# An antibody Fv against a Hymenobacter TUDOR domain protein

The starting design is an antibody Fv modelled against the hypervirulence associated protein TUDOR domain-containing protein from Hymenobacter, possibly just one domain of it.

Target sequence: MSKEPRSSTFSVGQRVEASHSNPKYNQRQGPITEKVGGGVYAVRFAERTRTVAKRTVTDPAETKNFKLGSLQLVAAAQAPDGEPGAAVQGTLFG

Starting design: VH: QVQLLESGGKLVKPGGSLRLSCAASGFTFSKHRMIWIRQAPGKGLEWISYILENNDFTIYADSLMGRFTISRDNAKNSLYLQMNSLRTEDTAVYYCARLVPVSETRIRGNYKIDHWGQGTLVTVSS VL: DIVMTQSPLSLPVTPGEPASISCRSSQSLLDNDGNSQLEWYLQKPGQSPQLLIYLASNRFSGVPDRFSGSGSGTDFTLKISRVEAEDAGVYYCMQGFLFPFTFGGGTKVEIK

Numbering runs sequentially along each chain. The Fv sits over a target strand, Thr33 to Gly37, and the loop after it. VH Arg33 forms a salt bridge with target Glu34, while VL Asp31 and Asp33 both pair with target Lys35. VL Phe99 and Phe97 make backbone hydrogen bonds with target Gly38 and Gly39, respectively. On the flanks, VL Asn32 bonds to target Thr9, and VH Phe57 rests against target Val40 and Asn65.

All structures and binding effects here are computed, and none has been measured. Each trial modifies the working design, the best so far, and is compared with it.

## Trial 1

VH phenylalanine 57 to tyrosine, VH glycine 109 to glutamine and VL phenylalanine 99 to asparagine give a predicted loss. The variant cannot be placed reliably. Previously, VH Gly109 bonded backbone to backbone with target Lys35, and VL Phe99 covered target Gly37, Gly38 and Val40. Crowding the strand or removing that aromatic cover could each contribute.

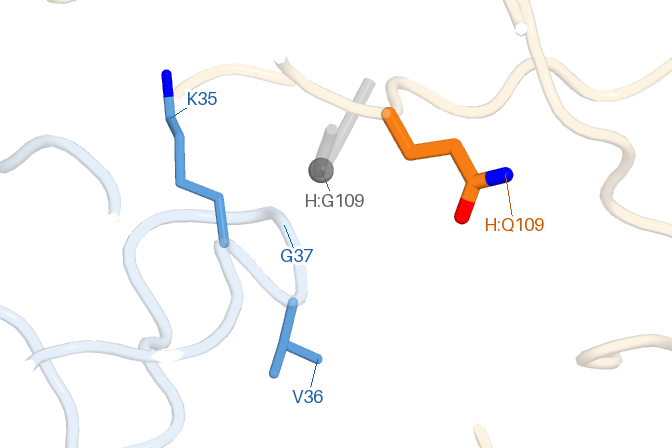
VH glycine 109 to glutamine, overlaid on the earlier pose, with the old side chain gray, the new one orange, and target Lys35, Val36 and Gly37 blue. In every panel, a dashed line is a polar contact in that particular model; the discussion ignores those that don't recur across predictions.

## Trial 2

Changing VH arginine 108 to leucine, VL aspartate 31 to glutamate and VL glycine 34 to isoleucine brings a predicted loss. No dependable pose emerges. Glutamate keeps the charge that paired VL Asp31 with target Lys35, but its extra length may misplace it. VH Arg108 only grazed that lysine, and VL Gly34 had no lasting contact, though replacing glycine can strain a loop.

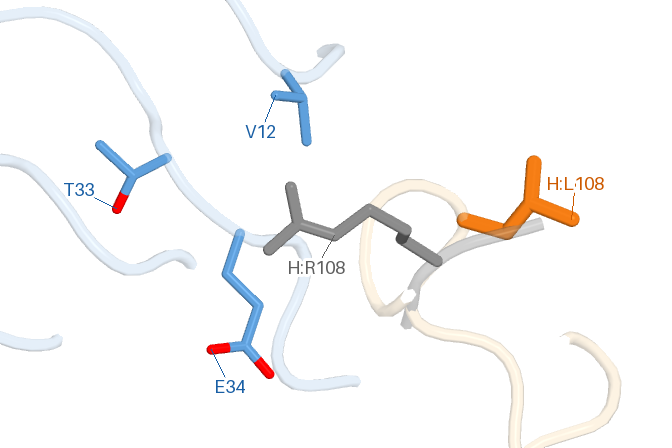
VH arginine 108 to leucine, overlaid on the earlier pose near target Val12, Thr33 and Glu34.

## Trial 3

With VH phenylalanine 57 to histidine, VL serine 28 to threonine and VL aspartate 31 to isoleucine, the result is a predicted loss. The new contacts are uncertain, but isoleucine cannot form a salt bridge with target Lys35, and histidine offers target Val40 a smaller, more polar ring.

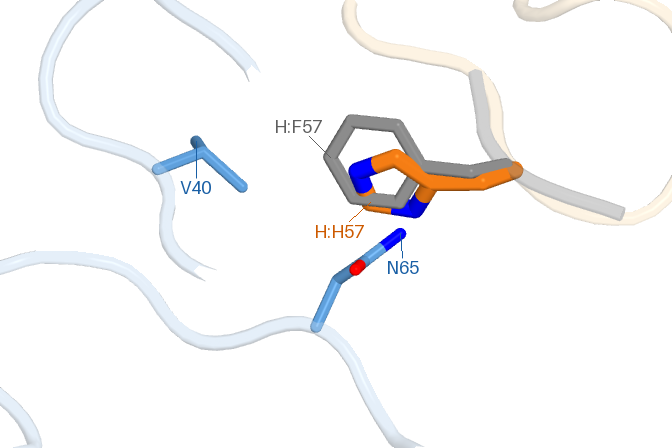
VH phenylalanine 57 to histidine, overlaid on the earlier pose beside target Val40 and Asn65.

## Trial 4

VL serine 28 to alanine, aspartate 31 to alanine and aspartate 33 to asparagine produce a predicted loss. Both acids that paired with target Lys35 become neutral, which plausibly explains why the model finds no convincing placement. The starting design remains the working design.

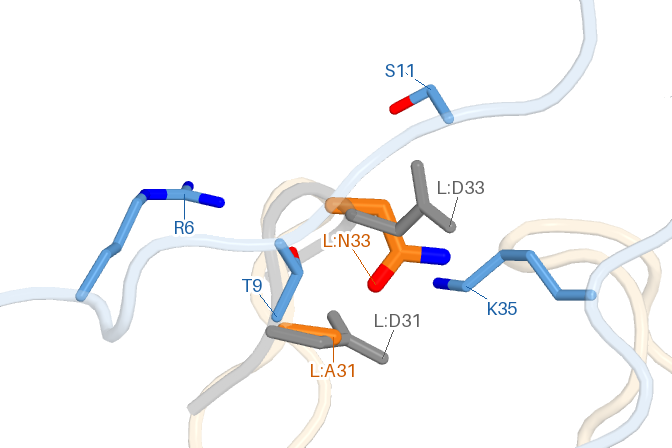
VL aspartate 31 to alanine and aspartate 33 to asparagine, overlaid on the earlier pose with target Arg6, Thr9, Ser11 and Lys35.

## Trial 5

VH valine 102 to proline and arginine 108 to serine yield a predicted gain, and both carry forward. The proline only brushes target Glu34, and the serine, like the arginine, skims target Lys35. The clearer change is at VH Arg106, which now lies against target Glu34 and bonds backbone to backbone with Lys35. The pair may reshape CDR-H3 so that a neighbour reaches the strand.

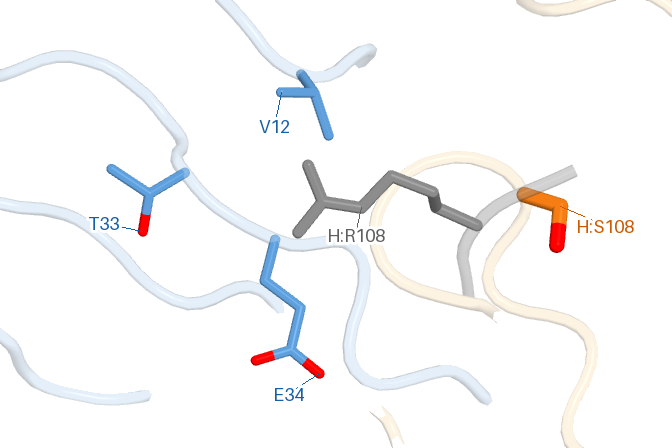
VH arginine 108 to serine near target Val12, Thr33 and Glu34.

## Trial 6

VH arginine 33 to tryptophan with VL leucine 98 to methionine causes a large predicted loss. The pose is unresolved. Bulky, neutral tryptophan cannot keep the salt bridge to target Glu34, whereas VL Leu98 hardly met target Gly38 and Gly39. The lost charge is a plausible cause, but it is not tested alone.

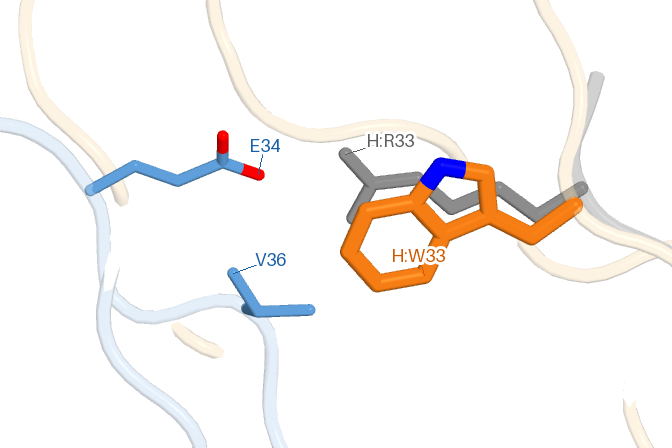
VH arginine 33 to tryptophan, overlaid on the earlier pose beside target Glu34 and Val36.

## Trial 7

Combining VH arginine 106 to lysine, VH tyrosine 111 to lysine and VL phenylalanine 101 to tyrosine gives a large predicted loss. The old residues lined the strand and loop: VH Arg106 along target Thr33 to Lys35, VH Tyr111 at target Glu34, Val36 and Gly37, and VL Phe101 on target Gly38. A new charge at VH 111 may be costly to bury, but there is no trustworthy pose to check.

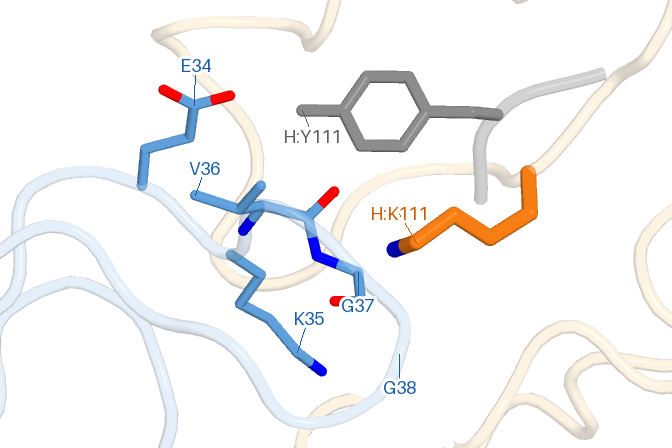
VH tyrosine 111 to lysine, overlaid on the earlier pose along target Glu34 to Gly38.

## Trial 8

VH isoleucine 107 to tyrosine, VL aspartate 31 to asparagine and VL aspartate 33 to glutamate lead to a large predicted loss. One partner of target Lys35 loses its charge, and the other, which also bonded to target Ser11, grows longer. The placement is doubtful, but this site may need both charge and exact reach. Added bulk near target Val12 could also matter.

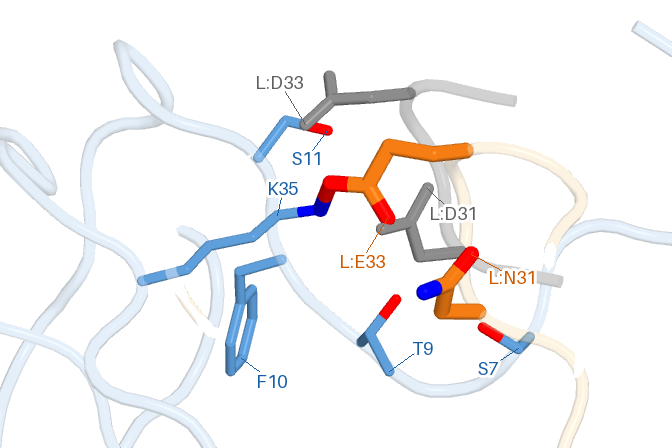
VL aspartate 31 to asparagine and aspartate 33 to glutamate near target Thr9, Ser11 and Lys35.

## Trial 9

For VH proline 102 to alanine, VL phenylalanine 97 to arginine and VL phenylalanine 99 to serine, the predicted loss is large. No reliable complex results. The two rings lay against target Thr9 and the Gly37, Gly38 and Val40 patch, surfaces that polar replacements probably cover poorly. Removing the proline may also loosen CDR-H3.

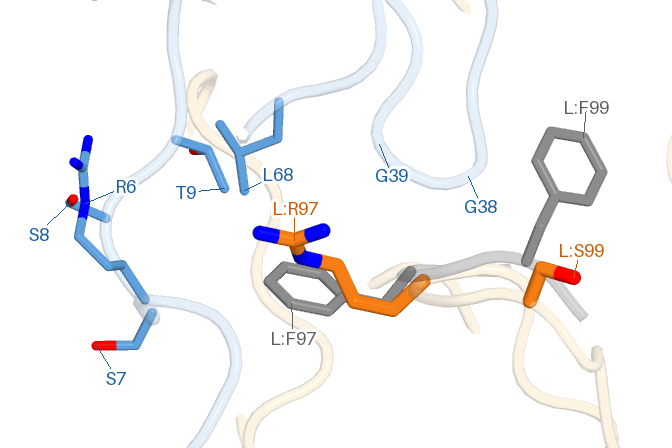
VL phenylalanine 97 to arginine and phenylalanine 99 to serine, overlaid on the earlier pose near target Thr9, Gly38 and Gly39.

## Trial 10

VH leucine 52 to asparagine, VH tyrosine 111 to leucine and VL leucine 98 to isoleucine deliver a large predicted gain, and all join the working design. VL Ile98 settles onto target Gly38, VL Asp31 gains contact with target Thr9, and VH 52 stays peripheral. VH Leu111 gives up the tyrosine's packing and its hydrogen bonds to target Glu34 and Val36 with no steady replacement. The contacts alone do not explain so large a gain.

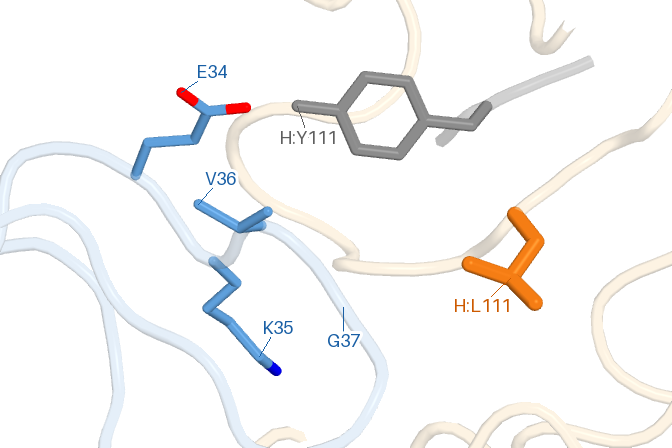
VH tyrosine 111 to leucine beside target Glu34 to Gly37.

## Trial 11

VH isoleucine 113 to leucine, VL glycine 96 to aspartate and VL phenylalanine 101 to leucine add a predicted gain and are kept. VL 96 retains its backbone bond to target Gly38, VL 101 loses its contact with that glycine, and VH 113 has no steady contact either way. Nothing here accounts for the improvement, which may come from loop shape or internal packing.

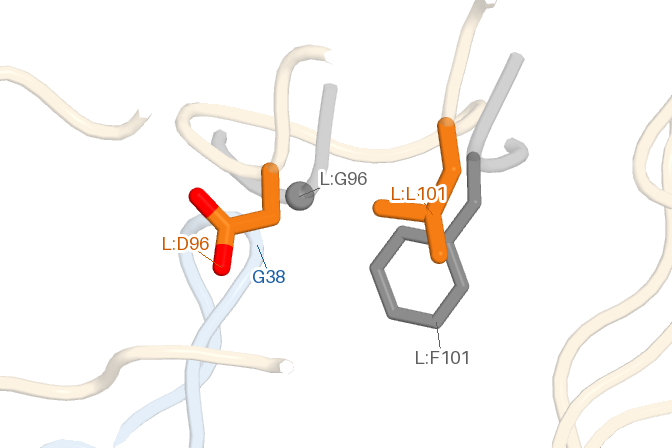
VL glycine 96 to aspartate and phenylalanine 101 to leucine around target Gly38.

## Trial 12

Taking VH threonine 105 to tryptophan, VH arginine 106 to glutamine and VL asparagine 32 to tryptophan incurs a large predicted loss. VH 106 lets go of target Thr33 to Lys35, and VL 32 holds target Thr9 only through its own backbone. The pose shifts, separating VH Ile107 from target Val12 and VL Leu30 from target Arg6. Both CDR-H3 and CDR-L1 appear to lose their footing.

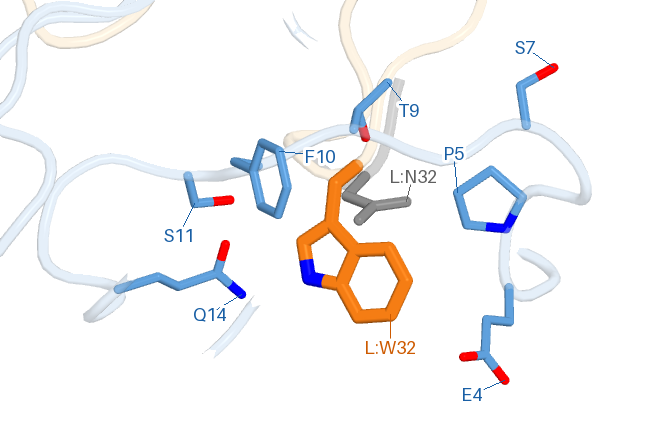
VL asparagine 32 to tryptophan near target Ser7, Thr9, Phe10 and Ser11.

## Trial 13

VH asparagine 52 to leucine and VL isoleucine 98 to leucine leave predicted binding essentially unchanged, so the working design stands. Both restored leucines make only glancing contacts, VH 52 with target Val36 and Asn65, and VL 98 with target Gly38, Gly39 and Leu68. Undoing these two substitutions from trial 10 points to the third, VH Leu111, as the likely source of that gain, although the background has since changed.

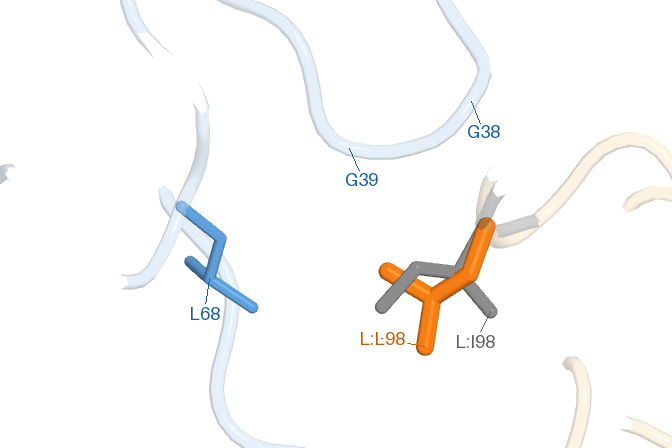
VL isoleucine 98 to leucine beside target Gly38, Gly39 and Leu68.

## Trial 14

VH glycine 109 to serine plus VL asparagine 32 to glutamine registers a predicted loss. Glutamine preserves the interactions with target Thr9, and serine only grazes the strand. Elsewhere, VH Arg106 loses its bond to target Thr33, and VL Leu30 and Ile98 ease off target Arg6 and Gly38. New packing on target Glu34 and Lys67 apparently does not compensate.

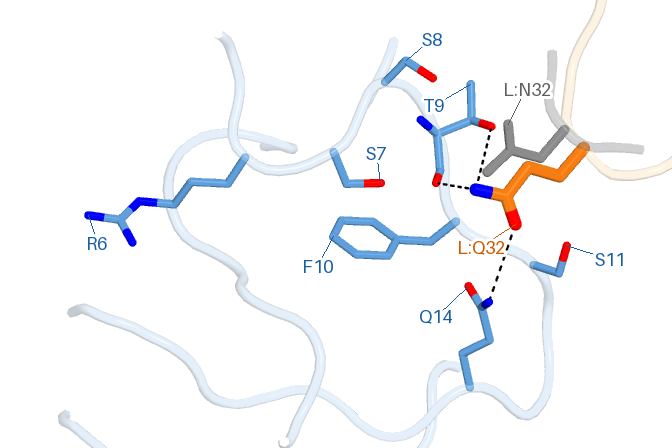
VL asparagine 32 to glutamine near target Arg6 to Ser11 and Gln14.

## Trial 15

VH threonine 105 to glutamine, VH glycine 109 to valine and VL phenylalanine 99 to asparagine end in a large predicted loss. The valine presses against target Lys35, while VH Arg106 loses its hold on the strand. The asparagine adds a hydrogen bond to target Gly38 but abandons Val40. Here, new contacts seem a poor trade for strand pairing and aromatic cover.

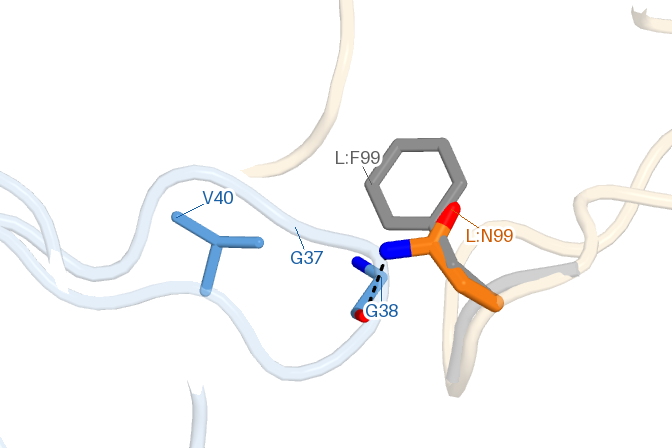
VL phenylalanine 99 to asparagine beside target Gly37, Gly38 and Val40.

## Trial 16

From VH threonine 105 to phenylalanine, VL aspartate 96 to tyrosine and VL phenylalanine 99 to asparagine comes a large predicted loss. The binding geometry is uncertain. The ring over target Val40 is again missing, and tyrosine may crowd the close backbone approach of VL 96 to target Gly38.

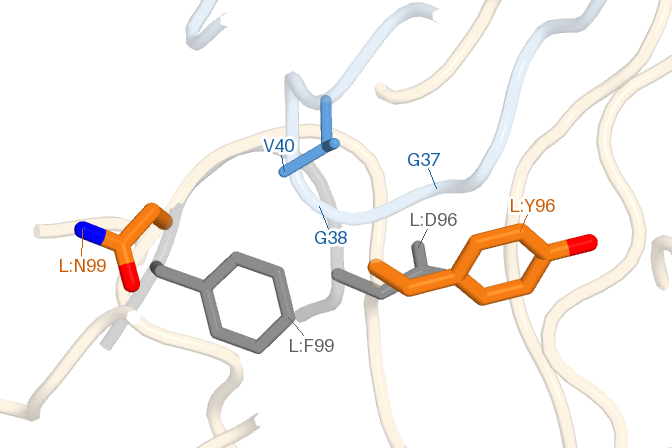
VL phenylalanine 99 to asparagine and aspartate 96 to tyrosine, overlaid on the earlier pose with target Gly37, Gly38 and Val40.

## Trial 17

VH leucine 111 to alanine, VL serine 28 to asparagine and VL aspartate 33 to asparagine amount to a large predicted loss. VL Asn33 still bonds to target Ser11 but forfeits the Lys35 salt bridge. VL 28 loses its hydrogen bonds to target Pro5 and Ser7, and VH Ala111 scarcely reaches target Gly37, where the working design's leucine now rests. Any of these could contribute.

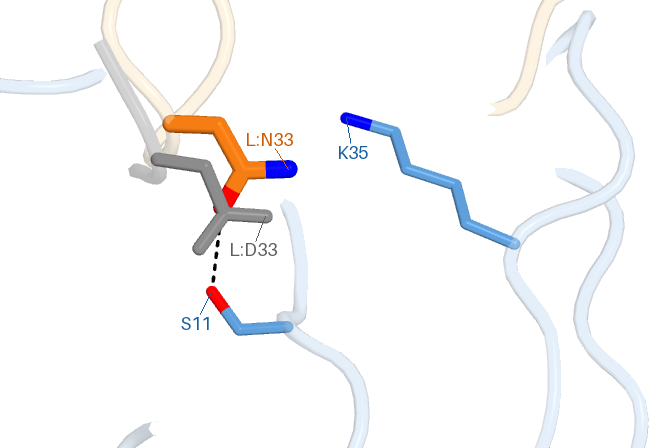
VL aspartate 33 to asparagine with target Ser11 and Lys35.

## Trial 18

With VH glycine 109 to tyrosine and VL isoleucine 98 to serine, the predicted loss is large. Serine gives up the packing on target Gly38, tyrosine gains no firm contact, and VH Arg106 loses its bonds to target Thr33 and Lys35. That arginine also suffers in trials 14 and 15, suggesting that a side chain at VH 109 disturbs the loop.

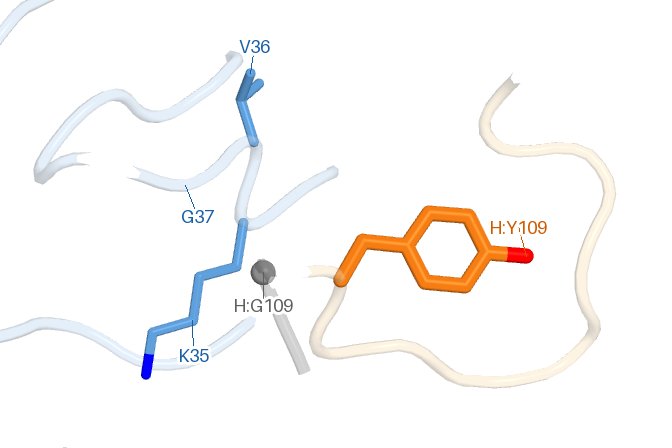
VH glycine 109 to tyrosine beside target Lys35, Val36 and Gly37.

## The final design and what the target wants

The best design is the one from trial 11, a large predicted gain over the start with a confidently modelled interface. It carries VH Asn52, Pro102, Ser108, Leu111 and Leu113, and VL Asp96, Ile98 and Leu101.

Final design: VH: QVQLLESGGKLVKPGGSLRLSCAASGFTFSKHRMIWIRQAPGKGLEWISYINENNDFTIYADSLMGRFTISRDNAKNSLYLQMNSLRTEDTAVYYCARLVPPSETRISGNLKLDHWGQGTLVTVSS VL: DIVMTQSPLSLPVTPGEPASISCRSSQSLLDNDGNSQLEWYLQKPGQSPQLLIYLASNRFSGVPDRFSGSGSGTDFTLKISRVEAEDAGVYYCMQDFIFPLTFGGGTKVEIK

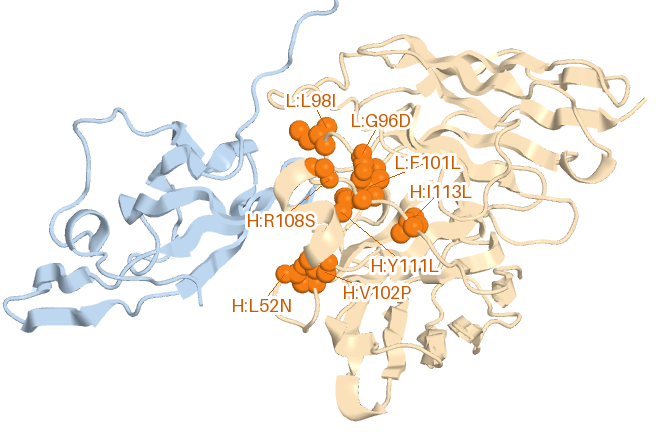
The whole final complex, with the target pale blue, the binder pale orange and side chains that differ from the start as orange spheres.

The predictions favor matching the strand's charges: arginine at VH 33 for target Glu34, and short acidic side chains at VL 31 and 33 for target Lys35. They also favor pairing with exposed backbone, through VH Arg106 at target Thr33 and Lys35, and through VL 96, 97 and 99 at target Gly38 and Gly39.

Around that core, they favor phenylalanines at VH 57 and VL 99 for target Val40 and at VL 97 for target Thr9, with compact polar VL Ser28 and Asn32 along the target's N-terminal loop. In CDR-H3, the preferred combination is VH Pro102 with Ser108, glycine at 109 and a medium hydrophobic residue, leucine, at 111.

Because substitutions come in groups, these preferences are inferences. On that basis, avoid neutralizing or lengthening the VL 31 and 33 acids, swapping those phenylalanines for polar residues, or adding bulk that may pull VH Arg106 off the strand.